# Side-chain replacements in a nanobody against a bacterial TIR domain

The target is a bacterial TIR domain-containing protein.

Target sequence: MIDYNIFISHSSIDTWVARQISVHIEKFGITTFLDEADIEYGDDFEDKILEAVRSSQELLVLLTPWGLKRPYIWLEIGAIWGLGRRVIGVIYGLSPNDLVTQEGTPALLKRIDLVELNNIDKYFEQLKRRIDETGGKYES

Starting nanobody (VHH), numbered sequentially: QVQLVESGGGLVRTGGSLRLSCAASGSGSDIYAAKWYRQAPGLQREWIATIFYYAPPLYASSVEGRFTGSRENEETVYLYLNNLEPEDTAVYYCEVIIKSSYRKYWGQGTQVTVSS

Predicted starting complex, target first:
Amino acid sequence: MIDYNIFISHSSIDTWVARQISVHIEKFGITTFLDEADIEYGDDFEDKILEAVRSSQELLVLLTPWGLKRPYIWLEIGAIWGLGRRVIGVIYGLSPNDLVTQEGTPALLKRIDLVELNNIDKYFEQLKRRIDETGGKYES
Amino acid sequence: QVQLVESGGGLVRTGGSLRLSCAASGSGSDIYAAKWYRQAPGLQREWIATIFYYAPPLYASSVEGRFTGSRENEETVYLYLNNLEPEDTAVYYCEVIIKSSYRKYWGQGTQVTVSS
């Protein structure tokens, strides 16, 4: 049983791309959690995010013009980073320079691993190696 | 509290078919995704299928073409086992992820026995 989970953060505009990435990752026998929900005050949204973060060894965030407008994107990144876990940014629709120079961008984003969508196969290869090396066993 | 029940196992002859069911119940029991595993005596648990709400199912190569997963509704998924072989004999487990919480739940398993 594989115990490696990836939380995939994306805007609703990027849903199709996120779902394709999810399906590809799950061929390795690991679980993905797609954050497709809109923000709703008064719901159990914070509890859902905290459980996803607690359960996930890696955050994969779609860094796009639309994704960067999501108000909870920084909560998701900060929570995973604060647990010392891997954060991967998948970029399309903007350049890495656009991302770094955007006003309000947390300094933390300068430290995360970035991959352009056109190179996503390299990410899949690296993920497979990580899973094989650990047998998919992680403690949260 | 969500509760998960697998059912539909039994004894069948080689070449036979079964439909396994994985049903979640309780408050907030809508299924985000379901995974089917099986464990034969003395072997490690083997992933065999993933049923998404947003994409076609995935299958392990050992069962592709013979097993079909489907989503009946927000609380129930099925796994159709066709052209069963003695090597398919195992306890079949469903792991679900609940949409409202992203928590994982397992059932107790359902026994499938395929006689020659």
């Amino acid at each position: 049983m594989i115990d490696y989970n990836i939380f995939i953060s994306h805007s609703s505009i990027d849903t199709w791309v996120a779902r394709q990435i999810s399906v590809h990752i799950e061929k390795f026998g690991i679980t993905t959690f797609l954050d497709e929900a809109d923000i709703e005050y008064g719901d159990d949204f914070e509890d859902k995010i905290l459980e996803a973060v607690r359960s996930s060894q890696e955050l994969l965030v779609l860094l796009t013009p639309w994704g960067l407008k999501r108000p909870y994107i920084w909560l998701e990144i900060g929570a995973i980073w604060g647990l010392g876990r891997r954060v991967i940014g998948v970029i399309y629709g903007l350049s890495p320079n656009d991302l770094v120079t955007q006003e309000g961008t947390p300094a933390l984003l300068k430290r995360i691993d970035l991959v352009e969508l056109n190179n996503i196969d390299k990410y899949f290869e690296q993920l497979k190696r990580r899973i094989d090396e650990t047998g998919g066993k992680y403690e949260s | 509290q969500v509760q998960l029940v697998e059912s539909g196992g039994g004894l069948v002859r080689t070449g036979g078919s079964l439909r396994l069911s994985c049903a979640a119940s309780g408050s907030g029991s809508d299924i985000y995704a379901a995974k089917w595993y099986r464990q034969a005596p003395g072997l490690q648990r083997e992933w065999i299928a993933t049923i998404f709400y947003y994409a076609p199912p995935l299958y392990a190569s050992s069962v592709e073409g013979r097993f079909t997963g489907s989503r009946e509704n927000e609380e129930t998924v099925y796994l159709y086992l066709n052209n069963l072989e003695p090597e398919d004999t195992a306890v079949y487990y469903c792991e679900v992820i609940i949409k409202s919480s992203y928590r994982k739940y397992w059932g107790q398993g359902t026994q499938v026995t395929v006689s020659s």

The structures and binding effects described here, however plausible, are computed predictions and have not been measured.

## 1. Lys35 to Val

Replacing Lys35 in the nanobody's CDR1 with Val gives a design that is expected to be a weaker binder than the starting sequence. Lys35 hydrogen-bonds to the backbone of target Ile30 and to target Thr31, against which it also rests. With Val, no reliable binding pose emerges. A short hydrocarbon side chain has neither the reach of lysine nor its hydrogen-bond donor, which probably explains the loss. The starting nanobody remains the parent sequence.

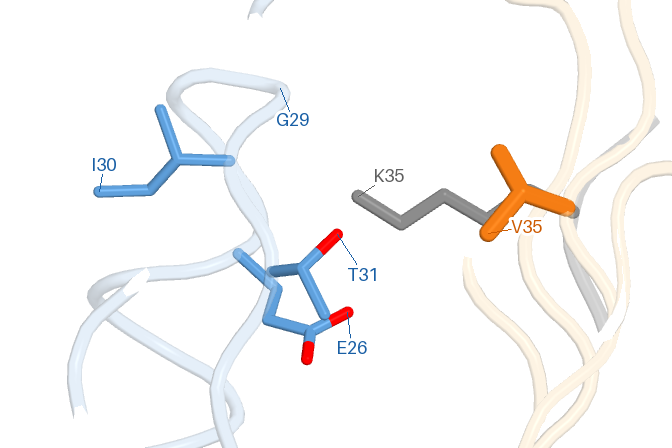
Lys35 to Val, overlaid on the parent pose, with the old side chain in gray, the new one in orange and target Glu26, Gly29, Ile30 and Thr31 in blue. Throughout, dashed lines are the polar contacts of just the one model drawn; the text counts only contacts that most of the models share.

## 2. Leu58 to Ile

With Leu58 in CDR2 changed to Ile, the nanobody is expected to be a much stronger binder. Both isomers lie against Glu26 and Lys27 on a target helix, and the new contacts appear elsewhere: binder Lys35 adds a hydrogen bond to the backbone of target Gly29, and framework Trp47 settles against the same glycine. Moving the branch point closer to the backbone may let this face of the nanobody sit more snugly on the helix and the loop that follows it. This design becomes the parent sequence.

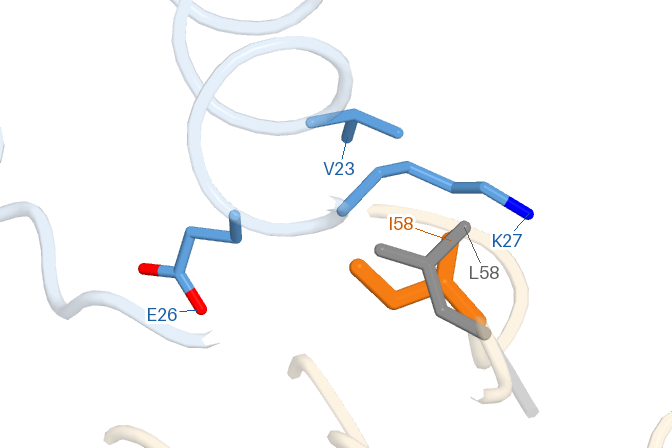
Leu58 to Ile, beside target Val23, Glu26 and Lys27.

## 3. Ser101 to Arg

A much weaker binder is expected when Ser101 in CDR3 becomes Arg. Serine only grazes target Lys48 and Glu51, and the arginine variant cannot be placed on the target with confidence. Although arginine could in principle pair with Glu51, it also brings bulk and positive charge near Lys48, and either might unsettle the loop. The parent sequence keeps Ser101.

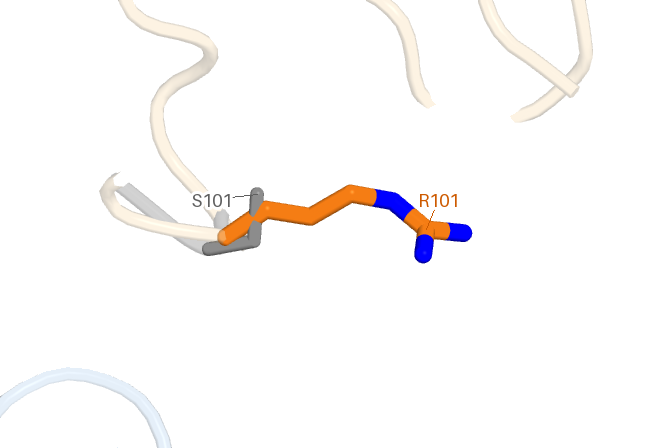
Ser101 to Arg, overlaid on the parent pose, with no target residue near enough to be drawn.

## 4. Ser101 to Gly

Changing the same serine to Gly is expected to make a weaker binder. Glycine retains a marginal contact with target Glu51, but other binder residues give up more. Lys99 loses its backbone hydrogen bond to target Lys48, Tyr102 no longer leans on that lysine, and Tyr53 in CDR2 loses its hydrogen bond to target Glu36. Glycine's backbone freedom may loosen CDR3 and shift the residues that do the binding. The replacement is not kept.

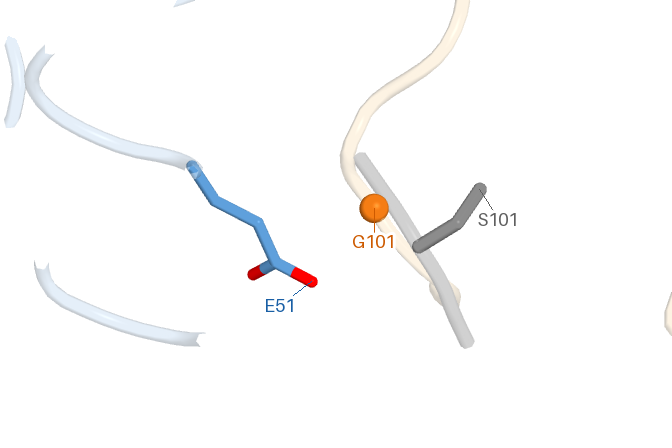
Ser101 to Gly, shown with target Glu51.

## 5. Glu95 to Phe

The design carrying Phe in place of Glu95, at the base of CDR3, is expected to be a weaker binder than the parent sequence. Either residue makes only glancing contact with target Thr31. Binder Lys104 gains packing against target Phe33 but loses its hydrogen bond to target Asn5, while binder Lys35 loses its bond to the Gly29 backbone. One interpretation is that the acidic side chain helps orient these lysines, as an uncharged ring could not. Glu95 stays.

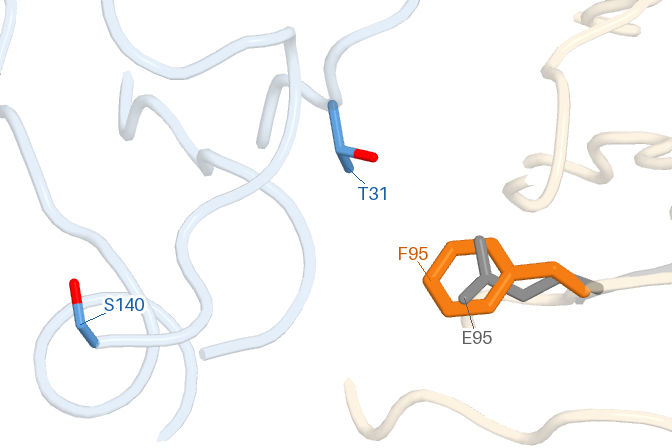
Glu95 to Phe, with target Thr31 and Ser140.

## 6. Lys35 to Asn

Replacement of Lys35 with Asn is expected to yield a much weaker binder. In the parent sequence, this lysine now donates hydrogen bonds to the backbones of target Gly29 and Ile30, as well as to Thr31. The asparagine variant has no dependable pose. Its amide can donate hydrogen bonds, but it is shorter and uncharged, which suggests that polarity alone is insufficient here. Lys35 is retained.

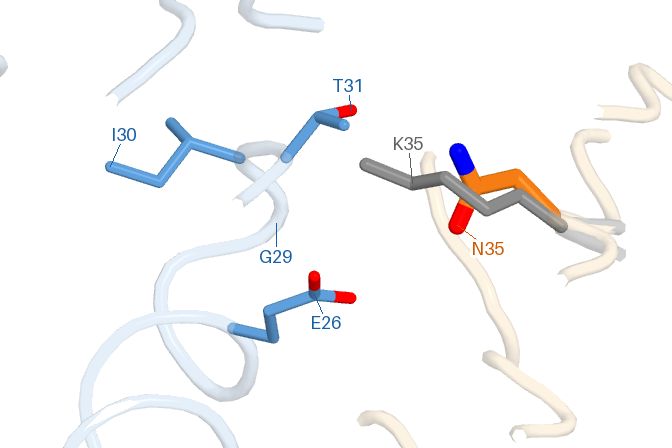
Lys35 to Asn, superimposed on the parent pose near target Glu26, Gly29, Ile30 and Thr31.

## 7. Thr50 to Ser

When Thr50 in CDR2 becomes Ser, the result is expected to be a much weaker binder. Threonine only brushes target Glu26, yet with serine the arrangement of the complex becomes uncertain. So faint a contact does not explain so large an effect. Serine keeps the hydroxyl and drops a methyl group, which may matter for the nanobody's own local packing. The parent sequence is unchanged.

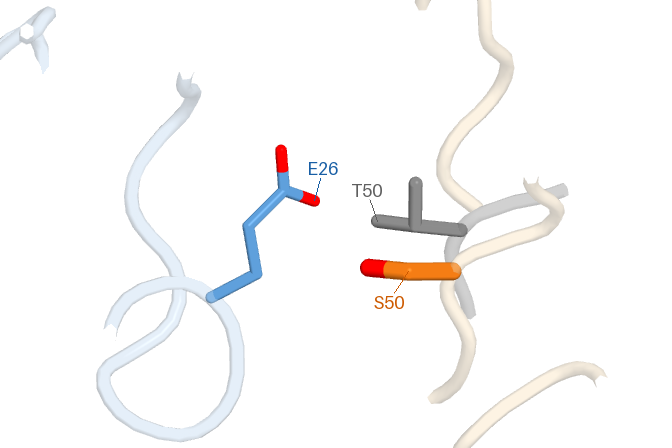
Thr50 to Ser, next to target Glu26.

## 8. Lys35 to Tyr

With Tyr in place of Lys35, the design is expected to be a much weaker binder. No convincing complex is obtained, so nothing can be seen to replace the lysine's hydrogen bonds to target Gly29, Ile30 and Thr31. Tyrosine offers length and a donor group, but its ring is rigid, broad and neutral. Taken with Val and Asn, it suggests that this stretch of the target prefers a slender, flexible chain with a positive tip. The design is set aside.

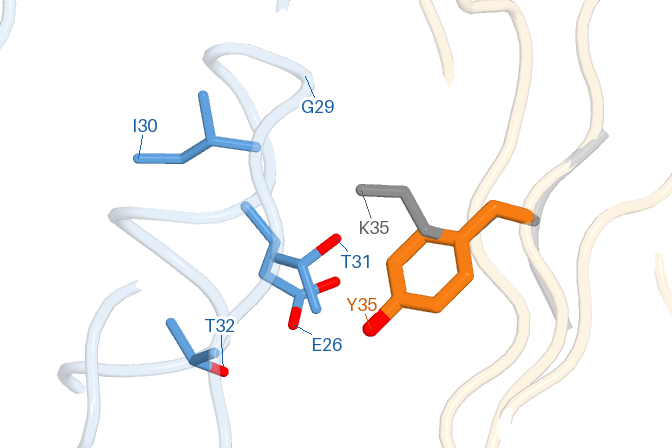
Lys35 to Tyr, overlaid on the parent pose, with target Glu26, Gly29, Ile30, Thr31 and Thr32.

## 9. Ser101 to His

Exchanging Ser101 for His is expected to produce a weaker binder. Histidine skims target Lys48 and Glu51 much as serine does, so the contacts leave the difference unexplained. Arg, Gly and His all fare worse than Ser, perhaps because the loop needs a small residue with less backbone freedom than glycine. Ser101 remains in the parent sequence.

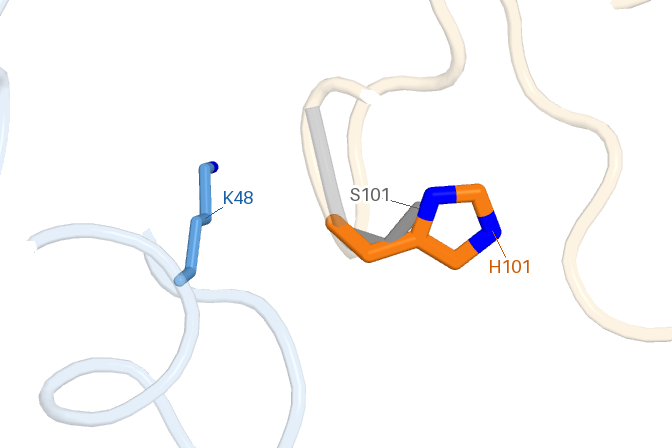
Ser101 to His, shown with target Lys48.

## 10. Phe52 to Leu

The replacement of Phe52 in CDR2 with Leu is expected to give a stronger binder. Phenylalanine lies against target Val23 and Glu26, whereas leucine keeps only the Glu26 contact. Val23 is not left uncovered, however, because binder Ile58 now reaches it. The smaller side chain may allow positions 52 and 58 to share the helix surface more comfortably. Leu52 is carried forward with Ile58 in the new parent sequence.

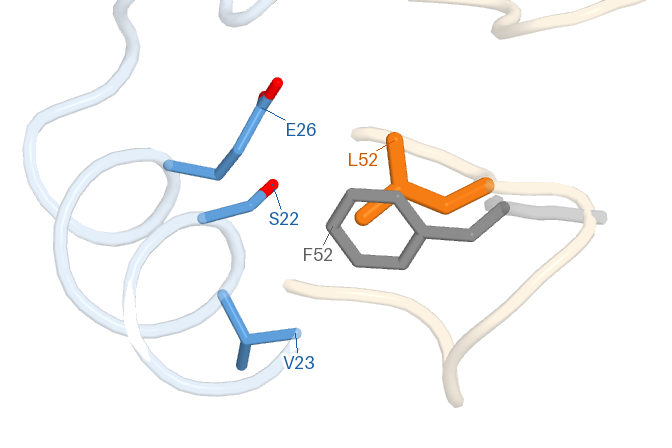
Phe52 to Leu, beside target Ser22, Val23 and Glu26.

## 11. Thr50 to Val

Relative to this new parent sequence, the Thr50 to Val design is expected to be a much weaker binder. Threonine's contact with target Glu26 is still marginal, and the valine variant finds no well-defined pose. Valine has nearly the same shape but carries a methyl in place of the hydroxyl. Since serine also fares poorly, the position may need both the hydroxyl and the branched shape, although the target contacts do not show why. Thr50 is kept.

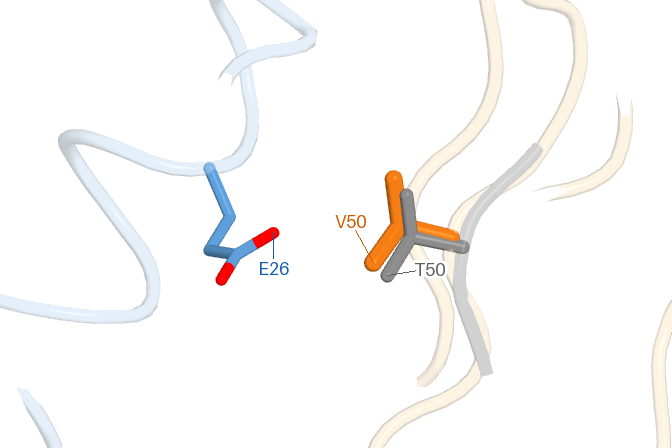
Thr50 to Val, superimposed on the parent pose near target Glu26.

## 12. Lys99 to Glu

Changing Lys99 in CDR3 to Glu is expected to make the nanobody a much weaker binder. Lys99 hydrogen-bonds to target Lys48 through its backbone, a bond that glutamate could in principle preserve while adding an attractive charge. Nevertheless, the variant cannot be positioned reliably. The contact alone does not account for this; the charge reversal may alter the conformation of CDR3 or be repelled by acidic target residues such as Glu51. The replacement is discarded.

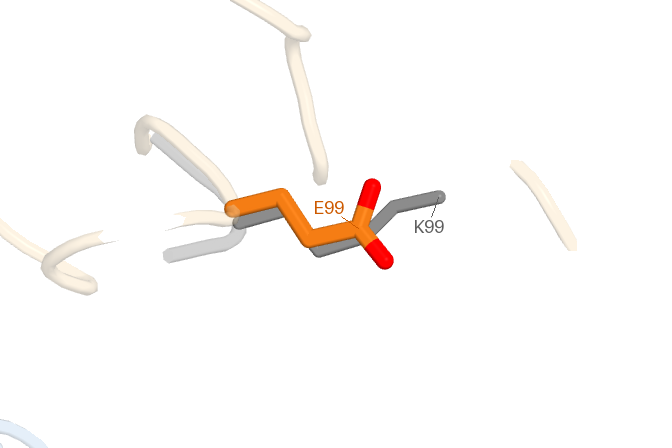
Lys99 to Glu, overlaid on the parent pose, with no target residue within drawing distance.

## 13. Ser100 to Asp

At the neighboring position, Ser100 to Asp is expected to give a much weaker binder. Serine makes only light contact with target Lys48, and the aspartate variant yields no trustworthy pose in which to look for a salt bridge. As at position 99, a nearby target lysine is not enough to make an acidic residue favorable. Added negative charge may suit this loop poorly, though a change in its shape is also possible. Ser100 stays.

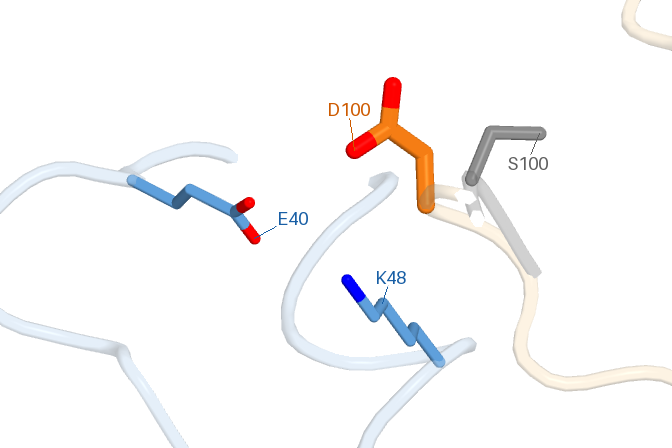
Ser100 to Asp, laid over the parent pose with target Glu40 and Lys48.

## 14. Ile58 to Val

A much weaker binder is expected from shortening Ile58 to Val. In the parent sequence, isoleucine spans target Val23, Glu26 and Lys27; with valine, the binding mode is unresolved. Valine preserves the branch at the beta carbon but is a carbon shorter, whereas the original leucine has the same size as isoleucine with different branching. The comparison suggests that the helix surface rewards reach and shape together. Ile58 is retained.

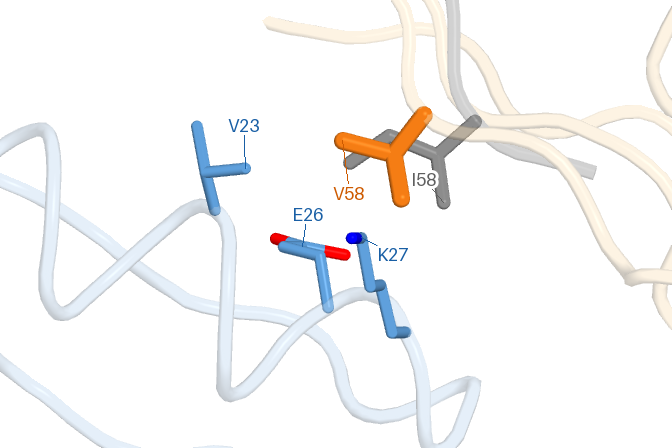
Ile58 to Val, near target Val23, Glu26 and Lys27.

## 15. Thr50 to Asn

The design with Asn replacing Thr50 is expected to be a much weaker binder. Where threonine scarcely meets target Glu26, asparagine hydrogen-bonds to both its backbone and its side chain, and binder Lys35 gains packing against target Thr31. However, binder Leu52 loses its contact with Glu26, and binder Tyr32 loses both its hydrogen bond to the target Thr32 backbone and its packing against Phe33. The new polar bonds appear to come at the cost of a better fit elsewhere. The parent sequence keeps Thr50.

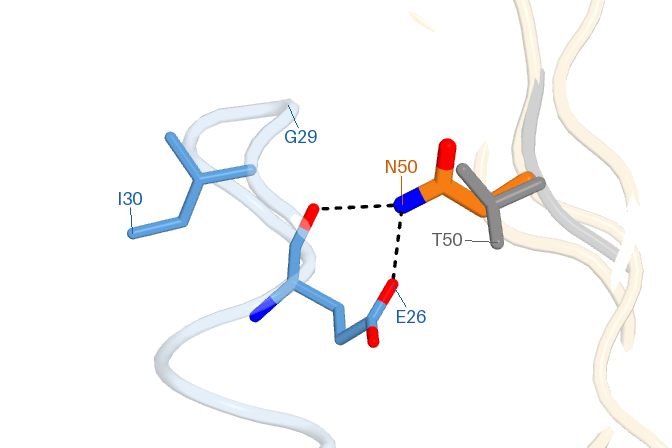
Thr50 to Asn, with target Glu26, Gly29 and Ile30.

## 16. Tyr32 to Asn

Replacing Tyr32 in CDR1 with Asn is expected to leave a much weaker binder. Tyrosine rests against target Phe33 and hydrogen-bonds to the backbones of the flanking Thr32 and Leu34. No credible pose is found for the variant. Asparagine is probably too short to make the same bonds along this strand, and it has no aromatic surface to offer Phe33. The replacement is not adopted.

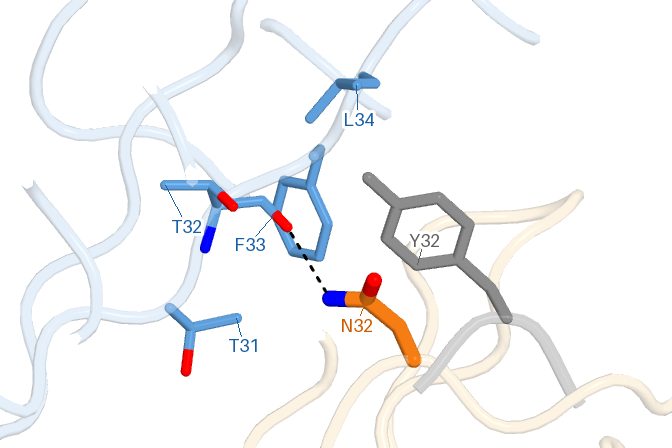
Tyr32 to Asn, alongside target Thr31, Thr32, Phe33 and Leu34.

## The final design and what the predictions favor

The best design overall is design 10, which combines Leu58 to Ile with Phe52 to Leu. It is expected to be a much stronger binder than the starting nanobody, although its interface is predicted with only moderate confidence.

Final sequence: QVQLVESGGGLVRTGGSLRLSCAASGSGSDIYAAKWYRQAPGLQREWIATILYYAPPIYASSVEGRFTGSRENEETVYLYLNNLEPEDTAVYYCEVIIKSSYRKYWGQGTQVTVSS

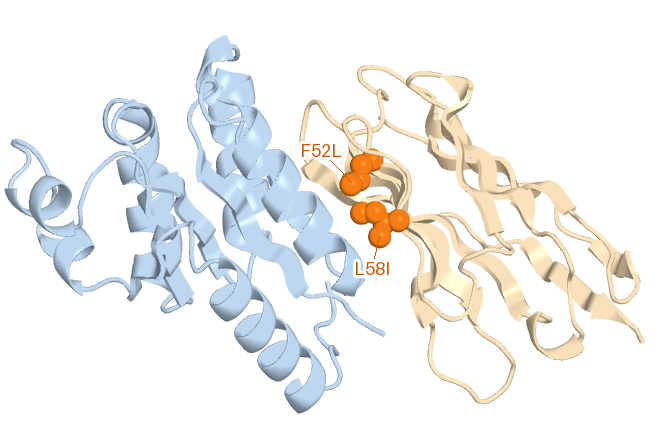
The whole final complex, with the target in pale blue, the nanobody in pale orange and the side chains that differ from the start as orange spheres.

Against the target helix bearing Val23, Glu26 and Lys27, the predictions favor closely fitted aliphatic side chains in CDR2: Ile over Leu or Val at position 58, and Leu over Phe at position 52. Along the adjoining target loop and strand, from Gly29 to Leu34, they favor side chains that can reach the backbone and hydrogen-bond to it. The long, positively charged Lys35 and the aromatic Tyr32 of the nanobody fill these roles better than any alternative tried.

Other binder residues support the modelled interface, although their side-chain preferences are untested. Ile97 and Tyr102 join Tyr32 around target Phe33, Tyr54 lies against target Arg19, Ser22 and Leu34, and Tyr53 bonds to target Glu36. Binder Lys104 forms a salt bridge with target Asp3 and a hydrogen bond with Asn5.

The predictions also favor keeping the nanobody's Thr50, Glu95, Ser100 and Ser101, even though they hardly contact the target. They disfavor acidic residues at positions 99 and 100, either glycine or a bulky residue at 101, and new hydrogen bonds gained at the expense of existing packing. On this surface, the favored approach is to adjust hydrophobic shape against the helix while preserving the bonds to the target backbone.